The target, hydrogenase maturation factor HypA: MHELAVTESLLKTATEYALENDAKKVTSLNLLIGTLSGIVDDSVQFYWDMISADTICSQAKLNIERQPAKFKCQSCQTEYALDGELSPCPNCGSVNIRVIAGDEFLLQSIEIEK

The starting minibinder, 68 residues: QAVVIEDLGDGRLRIFVGWQLREFREAFERFFDSSVERVEAAGEADAEEVKREMVEEFEEFLEFLAQQ

Computed backbone of the complex, before any changes:
């Protein structure tokens, strides 16, 4: 359900950028998807294959890069990755932490043929 | 927003988009700021329990964000 809506937004955005640059065809989309985004690869690929047919993006390759979650403690500046479930800072036990990676759902680039 | 284009040769281009399809950074900041306030309000004796509650609530929070 929500993956379909997200995938429709992806198609819309890629198409807009392609047309603004006089593309005949979109050949690749390069995505960065963080583990904290809640988006599942297989669902995005499935919906993409369905909705991109008969568009300028038909048969375009989805290149998905996964970005692991990473946090930075604001108390002691320790950076640490999410390994399973969330934890307070492993160095000092603080919950004053920030996401520094892994919250992305980003269309980084597209590749086109003119 | 500036469009950056890389010429790949043979009539192919790479167009750098940099478009975030969902924006969650501030929501995460609010979650953790609230967690700090809760731990501070709990006092020393209860702080570890509040931290455990925060950890459990994070998965529910991720599910909430995914529905947005």
């Amino acid at each position: 359900m929500h993956e379909l809506a997200v995938t429709e937004s992806l198609l819309k955005t890629a198409t807009e950028y392609a047309l603004e640059n006089d593309a005949k065809k979109v050949t690749s989309l390069n995505l960065l998807i963080g583990t904290l985004s809640g988006i599942v690869d297989d669902s995005v690929q499935f919906y993409w294959d369905m909705i991109s047919a008969d568009t300028i993006c038909s048969q375009a390759k989805l290149n998905i890069e996964r970005q692991p979650a990473k946090f930075k403690c604001q108390s002691c500046q320790t950076e640490y990755a999410l390994d399973g479930e969330l934890s307070p800072c492993p160095n000092c036990g603080s919950v004053n932490i920030r996401v520094i990676a892994g919250d992305e759902f980003l269309l980084q680039s597209i590749e086109i043929e003119k | 927003q500036a469009v950056v284009i890389e010429d790949l040769g043979d009539g192919r281009l790479r167009i750098f988009v940099g478009w975030q399809l969902r924006e969650f950074r501030e929501a995460f900041e609010r979650f953790f700021d609230s967690s700090v306030e809760r731990v501070e309000a709990a006092g020393e004796a209860d702080a570890e329990e509040v931290k455990r509650e925060m950890v459990e609530e994070f998965e529910e929070f991720l599910e909430f964000l995914a529905q947005q």

The site has two parts. Binder strands pair with the target's backbone from Phe105 to Lys114, laying side chains against the target helix that carries Val6, Thr13 and Tyr17. Two binder helices cover a largely nonpolar target patch around Leu36, Phe71, Leu86 and Ile97, bordered by Arg98 and Asp103.

All structures and outcomes here come from computation, not experiment. Each candidate is made from, and compared with, the best design so far, called the reference. Replaced residues are always the binder's, and the partners they touch are the target's.

Q: What do L13Q, I15L and E23F do together? Leu13 lies against Ile112 and Lys114, Ile15 meets Asn21, Ile110 and Ile112, and loop residue Glu23 has no lasting partner.

A: Predicted affinity is higher, and all three replacements enter the reference. Gln13 and Leu15 keep the old contacts and strand pairing. Phe23 nestles among Val6, Ser37, Ile39 and Phe105 and makes a backbone hydrogen bond with Asp103. Nearby, binder Trp19 takes over Ser9 and Leu10 from binder Leu21. Burying the new ring plausibly drives the gain, though it is not tested alone.

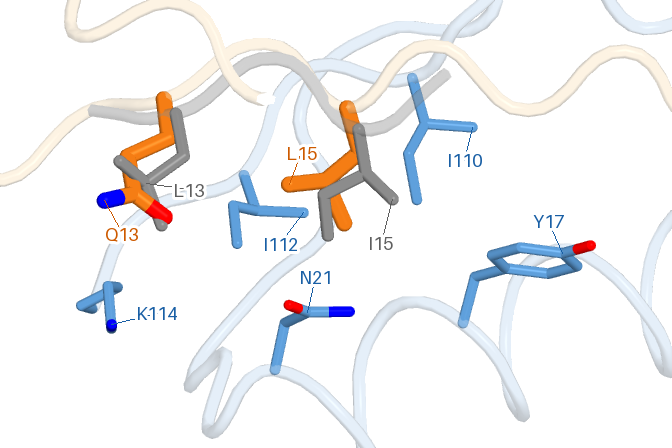
I15L and L13Q, old side chains gray and new ones orange, with target Tyr17, Asn21, Ile110, Ile112 and Lys114 in blue. The close-ups each come from a single predicted structure, whose polar contacts are dashed; the text counts only contacts that most of the models share.

Q: Strand residue Arg22 forms a salt bridge with Asp103 and touches Glu104, while Phe58, in the second helix, spans Leu36 and Leu86. What follows from R22N and F58W?

A: The candidate ranks lower. Asn22 has no stable partner, Trp58 keeps only Leu86, and binder Leu62 also leaves Leu36. Both the missing charge and the bulkier ring may contribute.

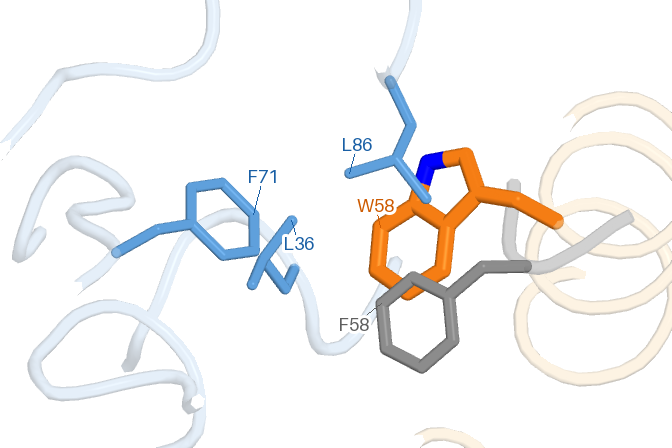
F58W near target Leu36, Phe71 and Leu86, with the old binder laid onto the new pose.

Q: How about Q20L with F28Y? Strand residue Gln20 touches Leu106, and Phe28, in the first helix, rests on Leu36 and Val99.

A: The pair is predicted to stabilize the complex and is carried forward. Leu20 contacts Glu104 as well as Leu106. Tyr28 keeps the ring's partners and adds a hydrogen bond to the backbone of Leu36. A hydroxyl that anchors the ring, a snugger fit along the strand, or both could explain the gain.

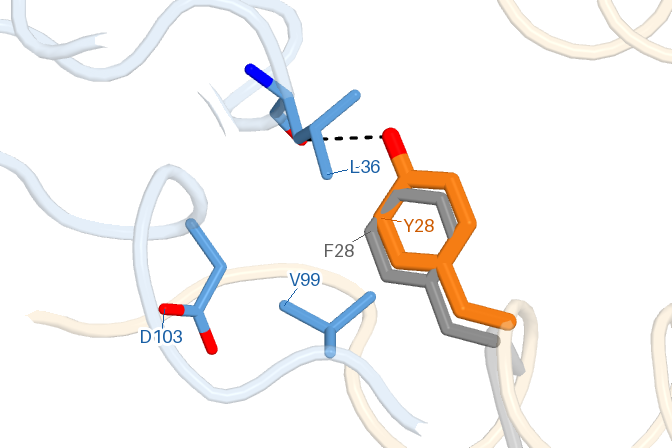
F28Y with target Leu36, Val99 and Asp103.

Q: Further along that helix, Ser35 grazes Val95, and Val36 meets Val95 and Asn96. What do S35A and V36T change?

A: Predicted affinity is about the same, so the reference stays. Ala35 remains peripheral and Thr36 keeps only Asn96. Binder Val39 picks up Val95, perhaps compensating.

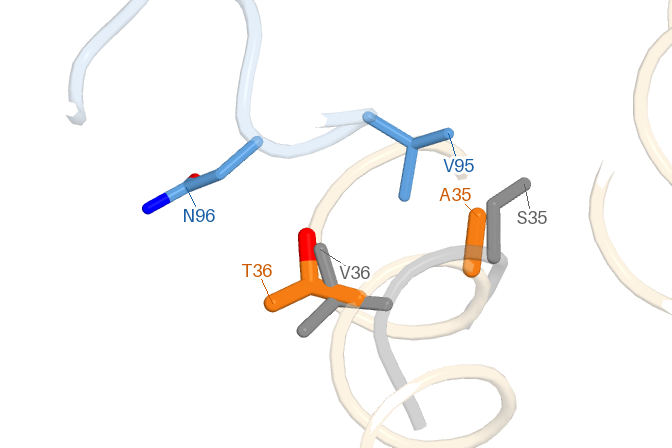
V36T and S35A with target Val95 and Asn96.

Q: What if V36T comes with G18R instead? Val36 touches Val95 and Asn96, and Gly18 pairs with the backbone of Leu107 and Gln108.

A: This is predicted to be harmless, but is not adopted. Binder Val39 again covers Val95 as Thr36 leaves it. Arg18 preserves the strand's hydrogen bonds, which evidently do not require glycine.

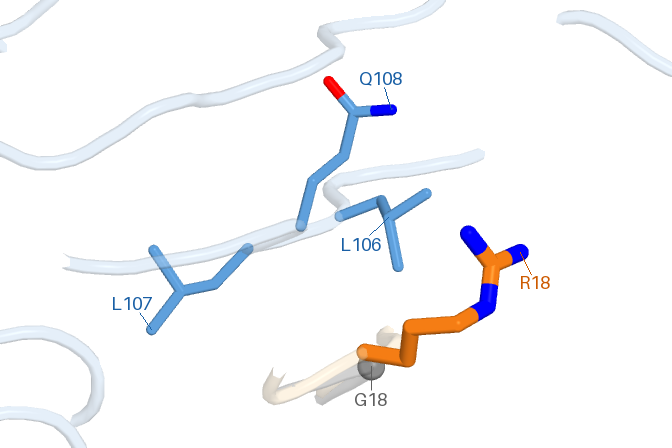
G18R with target Leu106, Leu107 and Gln108.

Q: Arg12 brushes Ile112 and Glu113, Arg22 now forms salt bridges with both Asp103 and Glu104, and Ala66 sits against Gly38. How do R12V, R22P and A66G fare?

A: They are predicted to destabilize the complex greatly. Val12 and Gly66 make only glancing contacts, Pro22 holds no partner, and binder Gly11 loses its backbone bond to Lys114. Proline is a reasonable suspect, as it removes the charge and generally suits strands poorly.

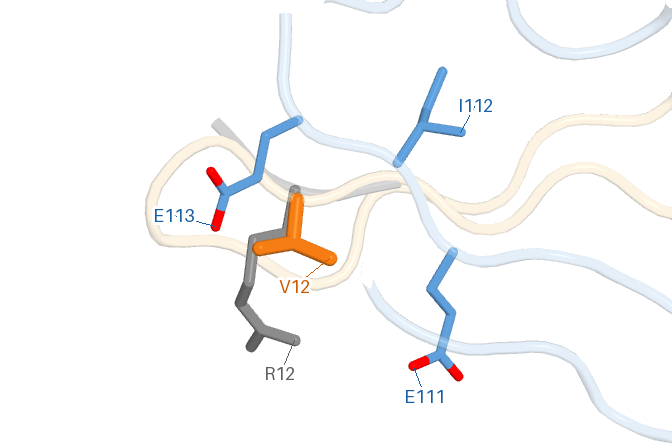
R12V with target Glu111, Ile112 and Glu113.

Q: What happens with V17I and G18R? Val17, between two binder strands, touches Tyr17, Leu107, Ser109 and Ile110, while Gly18 bonds to Leu107 and Gln108.

A: The candidate ranks about level, and the reference stands. Ile17 loses Ser109, Arg18 adds Leu106, and the backbone bonds persist. There seems to be room for a slightly larger branched residue at 17.

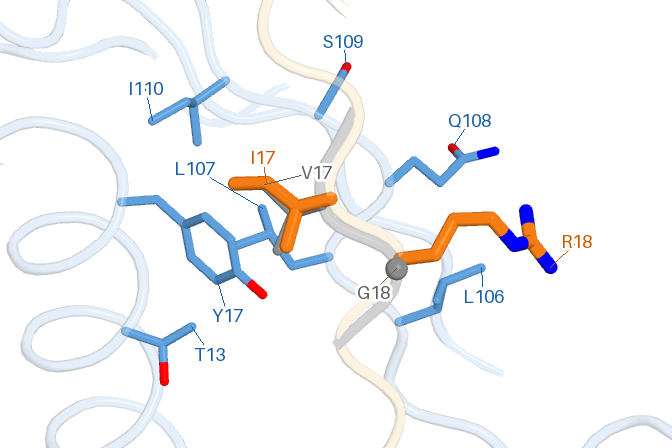
V17I and G18R with target Thr13, Tyr17 and Leu106 through Ile110.

Q: Leu15 meets Asn21, Ile110 and Ile112, Arg22 pairs with Asp103 and Glu104, and Phe58 covers Leu36 and Leu86. What comes of L15V, R22Q and F58H?

A: Predicted affinity is far lower. Val15 keeps its partners, but Gln22 trades the salt bridges for contact and a backbone bond with Phe105, and His58 loses Leu36. The lost charge and a more polar ring on a nonpolar patch are both likely costs.

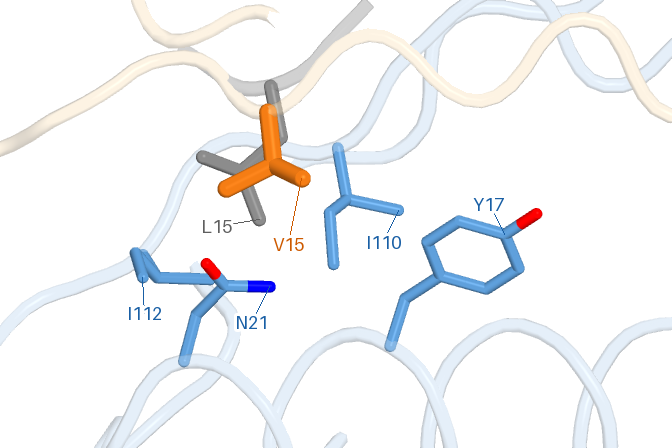
L15V with target Tyr17, Asn21, Ile110 and Ile112.

Q: And F16L with V17A? Phe16 only skims Gln108 and Ser109, whereas Val17 contacts Tyr17, Leu107, Ser109 and Ile110.

A: The pair is predicted to be harmful. Leu16 settles against Ser109, but Ala17 retains only Tyr17 and its backbone bond to Gln108. Binder Trp19 also loses Ser9, Leu10 and Phe105. Alanine is probably too small to fill the space between the target's helix and strand.

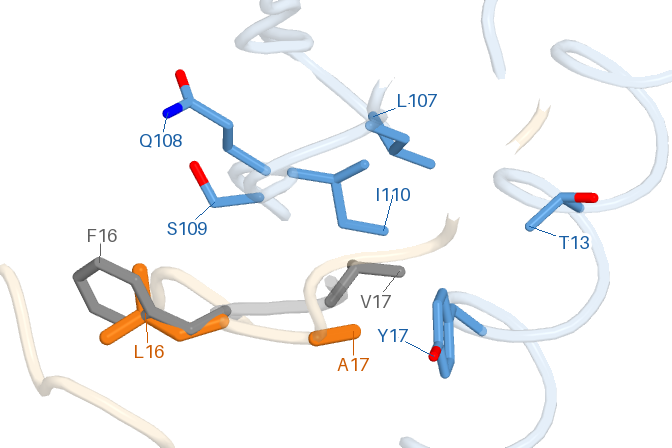
V17A and F16L with target Thr13, Tyr17 and Leu107 through Ile110.

Q: Val17 has those same partners, and Glu29, in the first helix, forms a salt bridge with Arg98. Do V17I and E29T shift the balance?

A: Predicted affinity hardly moves, and neither is kept. Ile17 again loses Ser109. Thr29 touches Arg98 without the salt bridge, while binder Arg25 gains a hydrogen bond to the backbone of Ile100. That bridge appears dispensable in this setting.

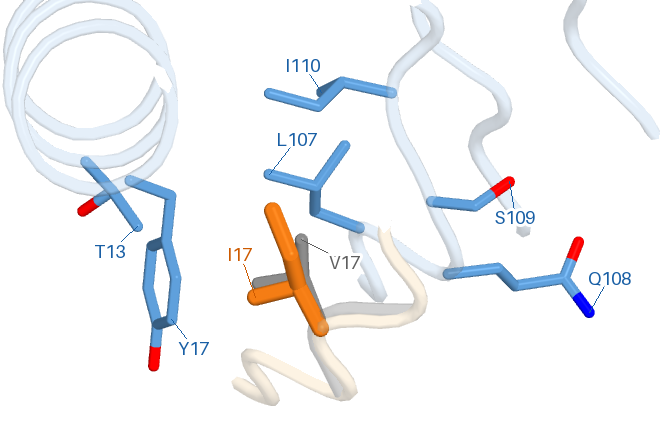
V17I with target Thr13, Tyr17 and Leu107 through Ile110.

Q: What about F16Y, F24T and E59K? Phe16 skims Gln108 and Ser109, loop residue Phe24 leans on Ser37, and Glu59 just reaches Glu85.

A: The candidate ranks lower. Tyr16 stays marginal, Thr24 adds hydrogen bonds to the backbone of Leu36 and Asp103, and Lys59 forms a salt bridge with Glu85. Binder Val17 and Trp19 shed some packing, but the contacts do not clearly explain the result.

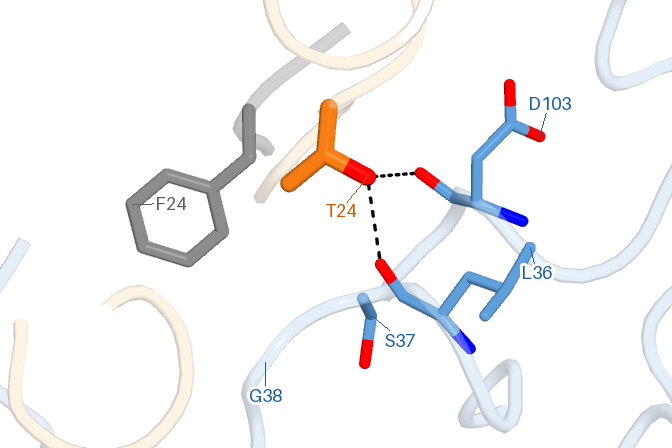
F24T with target Leu36, Ser37, Gly38 and Asp103.

Q: Val17 lies among Tyr17, Leu107, Ser109 and Ile110, and Phe32, in the first helix, among Phe71, Leu86 and Ile97. What is the effect of V17M and F32L?

A: They are predicted to destabilize the complex. Met17 keeps valine's partners, but neighbouring binder Gly18 loses its backbone bonds. Leu32 reaches only Ile97. The longer methionine may disturb strand pairing, and leucine may underfill the ring's space.

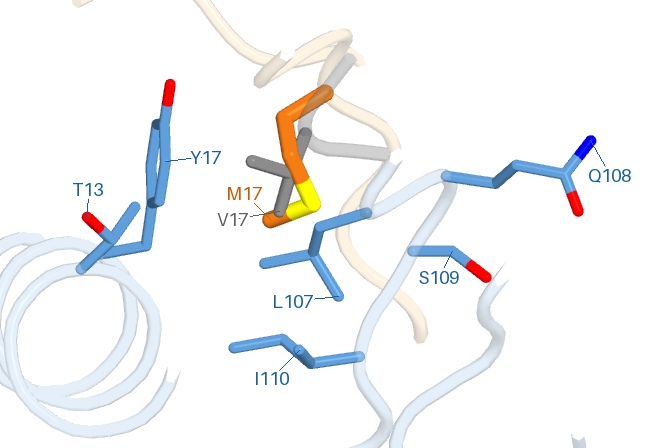
V17M with target Thr13, Tyr17 and Leu107 through Ile110.

Q: How do the strand replacements W19R and L20V fare? Trp19 spreads across Ser9, Leu10, Thr13, Phe105 and Leu107, and Leu20 touches Glu104 and Leu106.

A: Predicted affinity is lower. Arg19 keeps just Thr13 and the backbone bond to Leu107, while the shorter Val20 scarcely reaches the target. A flexible, charged chain seems a poor substitute for a broad ring on this surface.

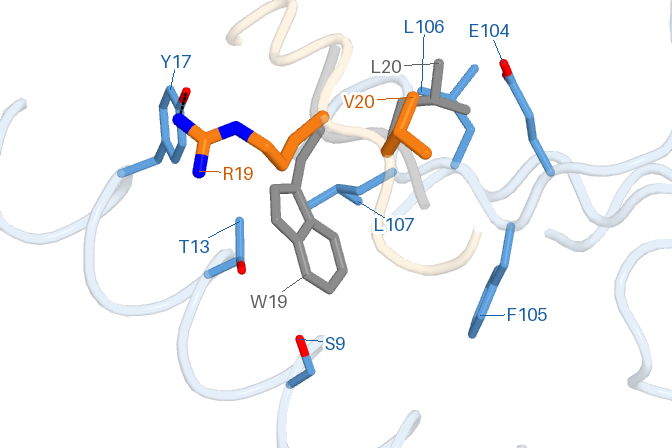
W19R and L20V with target Ser9, Thr13, Tyr17 and Glu104 through Leu107.

Q: Phe32 contacts Phe71, Leu86 and Ile97. Lys51, in the second helix, lies along Pro88 and Val95 and bonds to the backbone of Gly93. What do F32R and K51N do?

A: They are predicted to be very harmful. Neither new residue holds a contact, and binder Tyr28 loses its grip on Leu36. A charge facing the nonpolar patch, together with a shorter residue at 51, probably loosens the helices from the target.

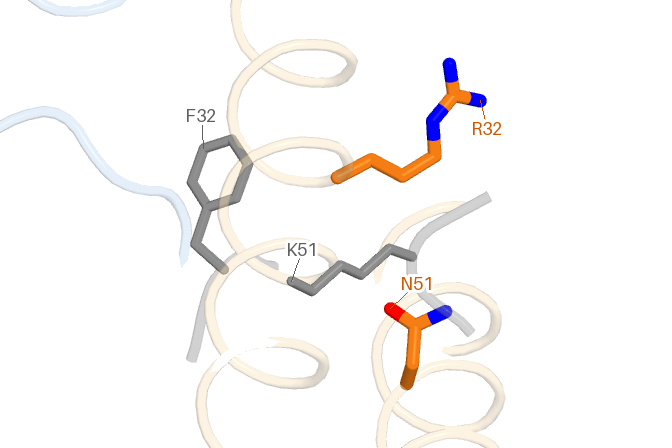
F32R and K51N, with the old binder laid onto the new pose and no target residue drawn.

Q: Where do R14L, E29R and V36F lead? Strand residue Arg14 touches Ser109 and forms a salt bridge with Glu111, Glu29 pairs with Arg98, and Val36 meets Val95 and Asn96.

A: The candidate ranks far lower. Leu14 keeps its neighbours without the bridge, Arg29 and Phe36 disengage, and binder Phe32 loses Phe71. Since threonine is tolerated at both 29 and 36, repulsion from target Arg98 and excess bulk at 36 are plausible causes.

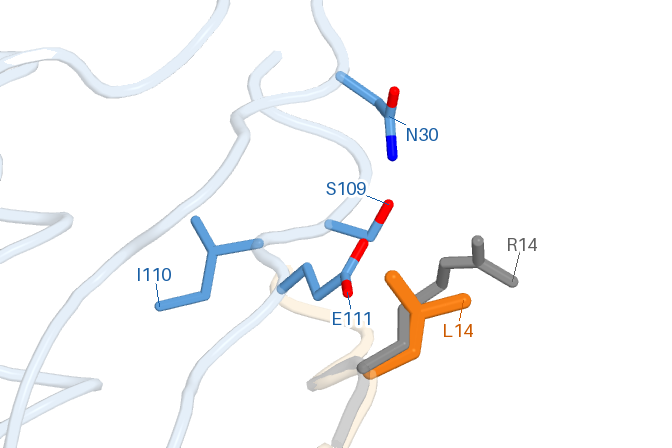
R14L with target Asn30, Ser109, Ile110 and Glu111.

Q: Leu21 touches Val6 and Phe105, and Arg22 pairs with Asp103 and Glu104. What results from L21W and R22K?

A: The pair is predicted to destabilize the complex. Trp21 keeps the backbone bond to Phe105 but rests on Ser9 instead, and Lys22 only brushes the acidic pair. Positive charge alone may not suffice at 22, although the larger neighbour could also be responsible.

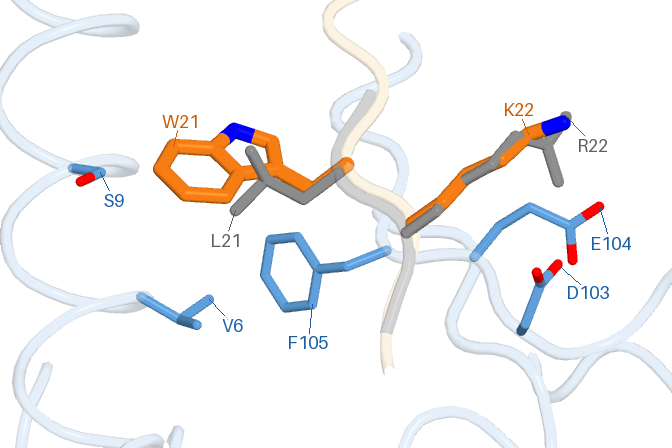
L21W and R22K with target Val6, Ser9, Asp103, Glu104 and Phe105.

Q: What of F32Y, V55A and E59N? Phe32 sits among Phe71, Leu86 and Ile97, while in the second helix Val55 contacts Glu85 and Glu59 grazes it.

A: Predicted affinity is much lower. Tyr32 keeps only Ile97, Ala55 and Asn59 make faint contacts, and binder Phe58 leaves Leu36. Unlike the hydroxyl at 28, this one finds no hydrogen bond on the target, which may make it costly to bury.

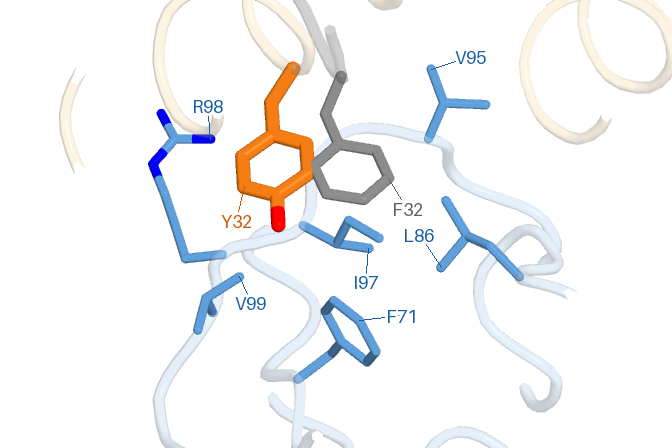
F32Y with target Phe71, Leu86, Val95 and Ile97 through Val99.

Q: Terminal Gln1 brushes Tyr17, and Trp19 covers Ser9, Leu10, Thr13, Phe105 and Leu107. How do Q1L and W19D compare with the reference?

A: They are predicted to be harmful. Leu1 has no lasting partner, and Asp19 retains only Thr13 and the backbone bond to Leu107. As with arginine here, losing the ring's broad coverage is the likely cost.

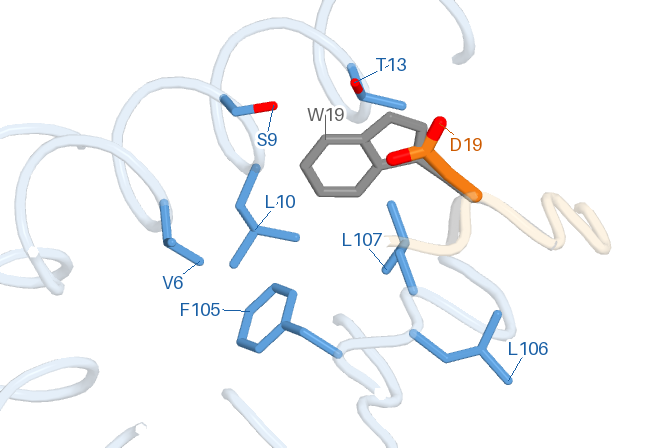
W19D with target Val6, Ser9, Leu10, Thr13 and Phe105 through Leu107.

The best design overall carries L13Q, I15L, Q20L, E23F and F28Y, ranks higher than the start, and has a confidently predicted interface: QAVVIEDLGDGRQRLFVGWLLRFFREAYERFFDSSVERVEAAGEADAEEVKREMVEEFEEFLEFLAQQ

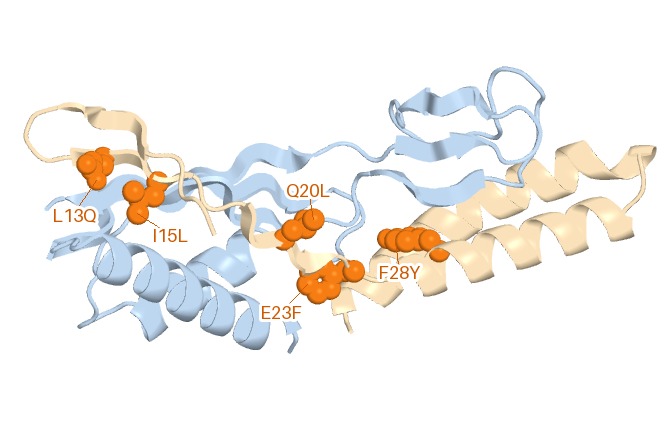
The whole final complex, target pale blue and binder pale orange, with side chains that differ from the start as orange spheres.

For HypA, the predictions favor a binder that pairs with the target's strand and fills the space beside its helix. On the binder, that means valine or isoleucine at 17, tryptophan at 19, leucines at 20 and 21, and phenylalanine at 23. They also favor Arg22 facing target Asp103 and Glu104: every candidate replacing it ranks lower, though none changes it alone.

On the binder's helices, the predictions favor Phe32 and Phe58 over the nonpolar patch, and Tyr28 where it can bond to the target's backbone. Binder positions 18, 29, 35 and 36 tolerate some variation. Judging from these combined replacements, the things to avoid are charge at 19 or 32, a hydroxyl or smaller side chain at 32, a positive residue facing target Arg98, and extra bulk at 21, 36 or 58.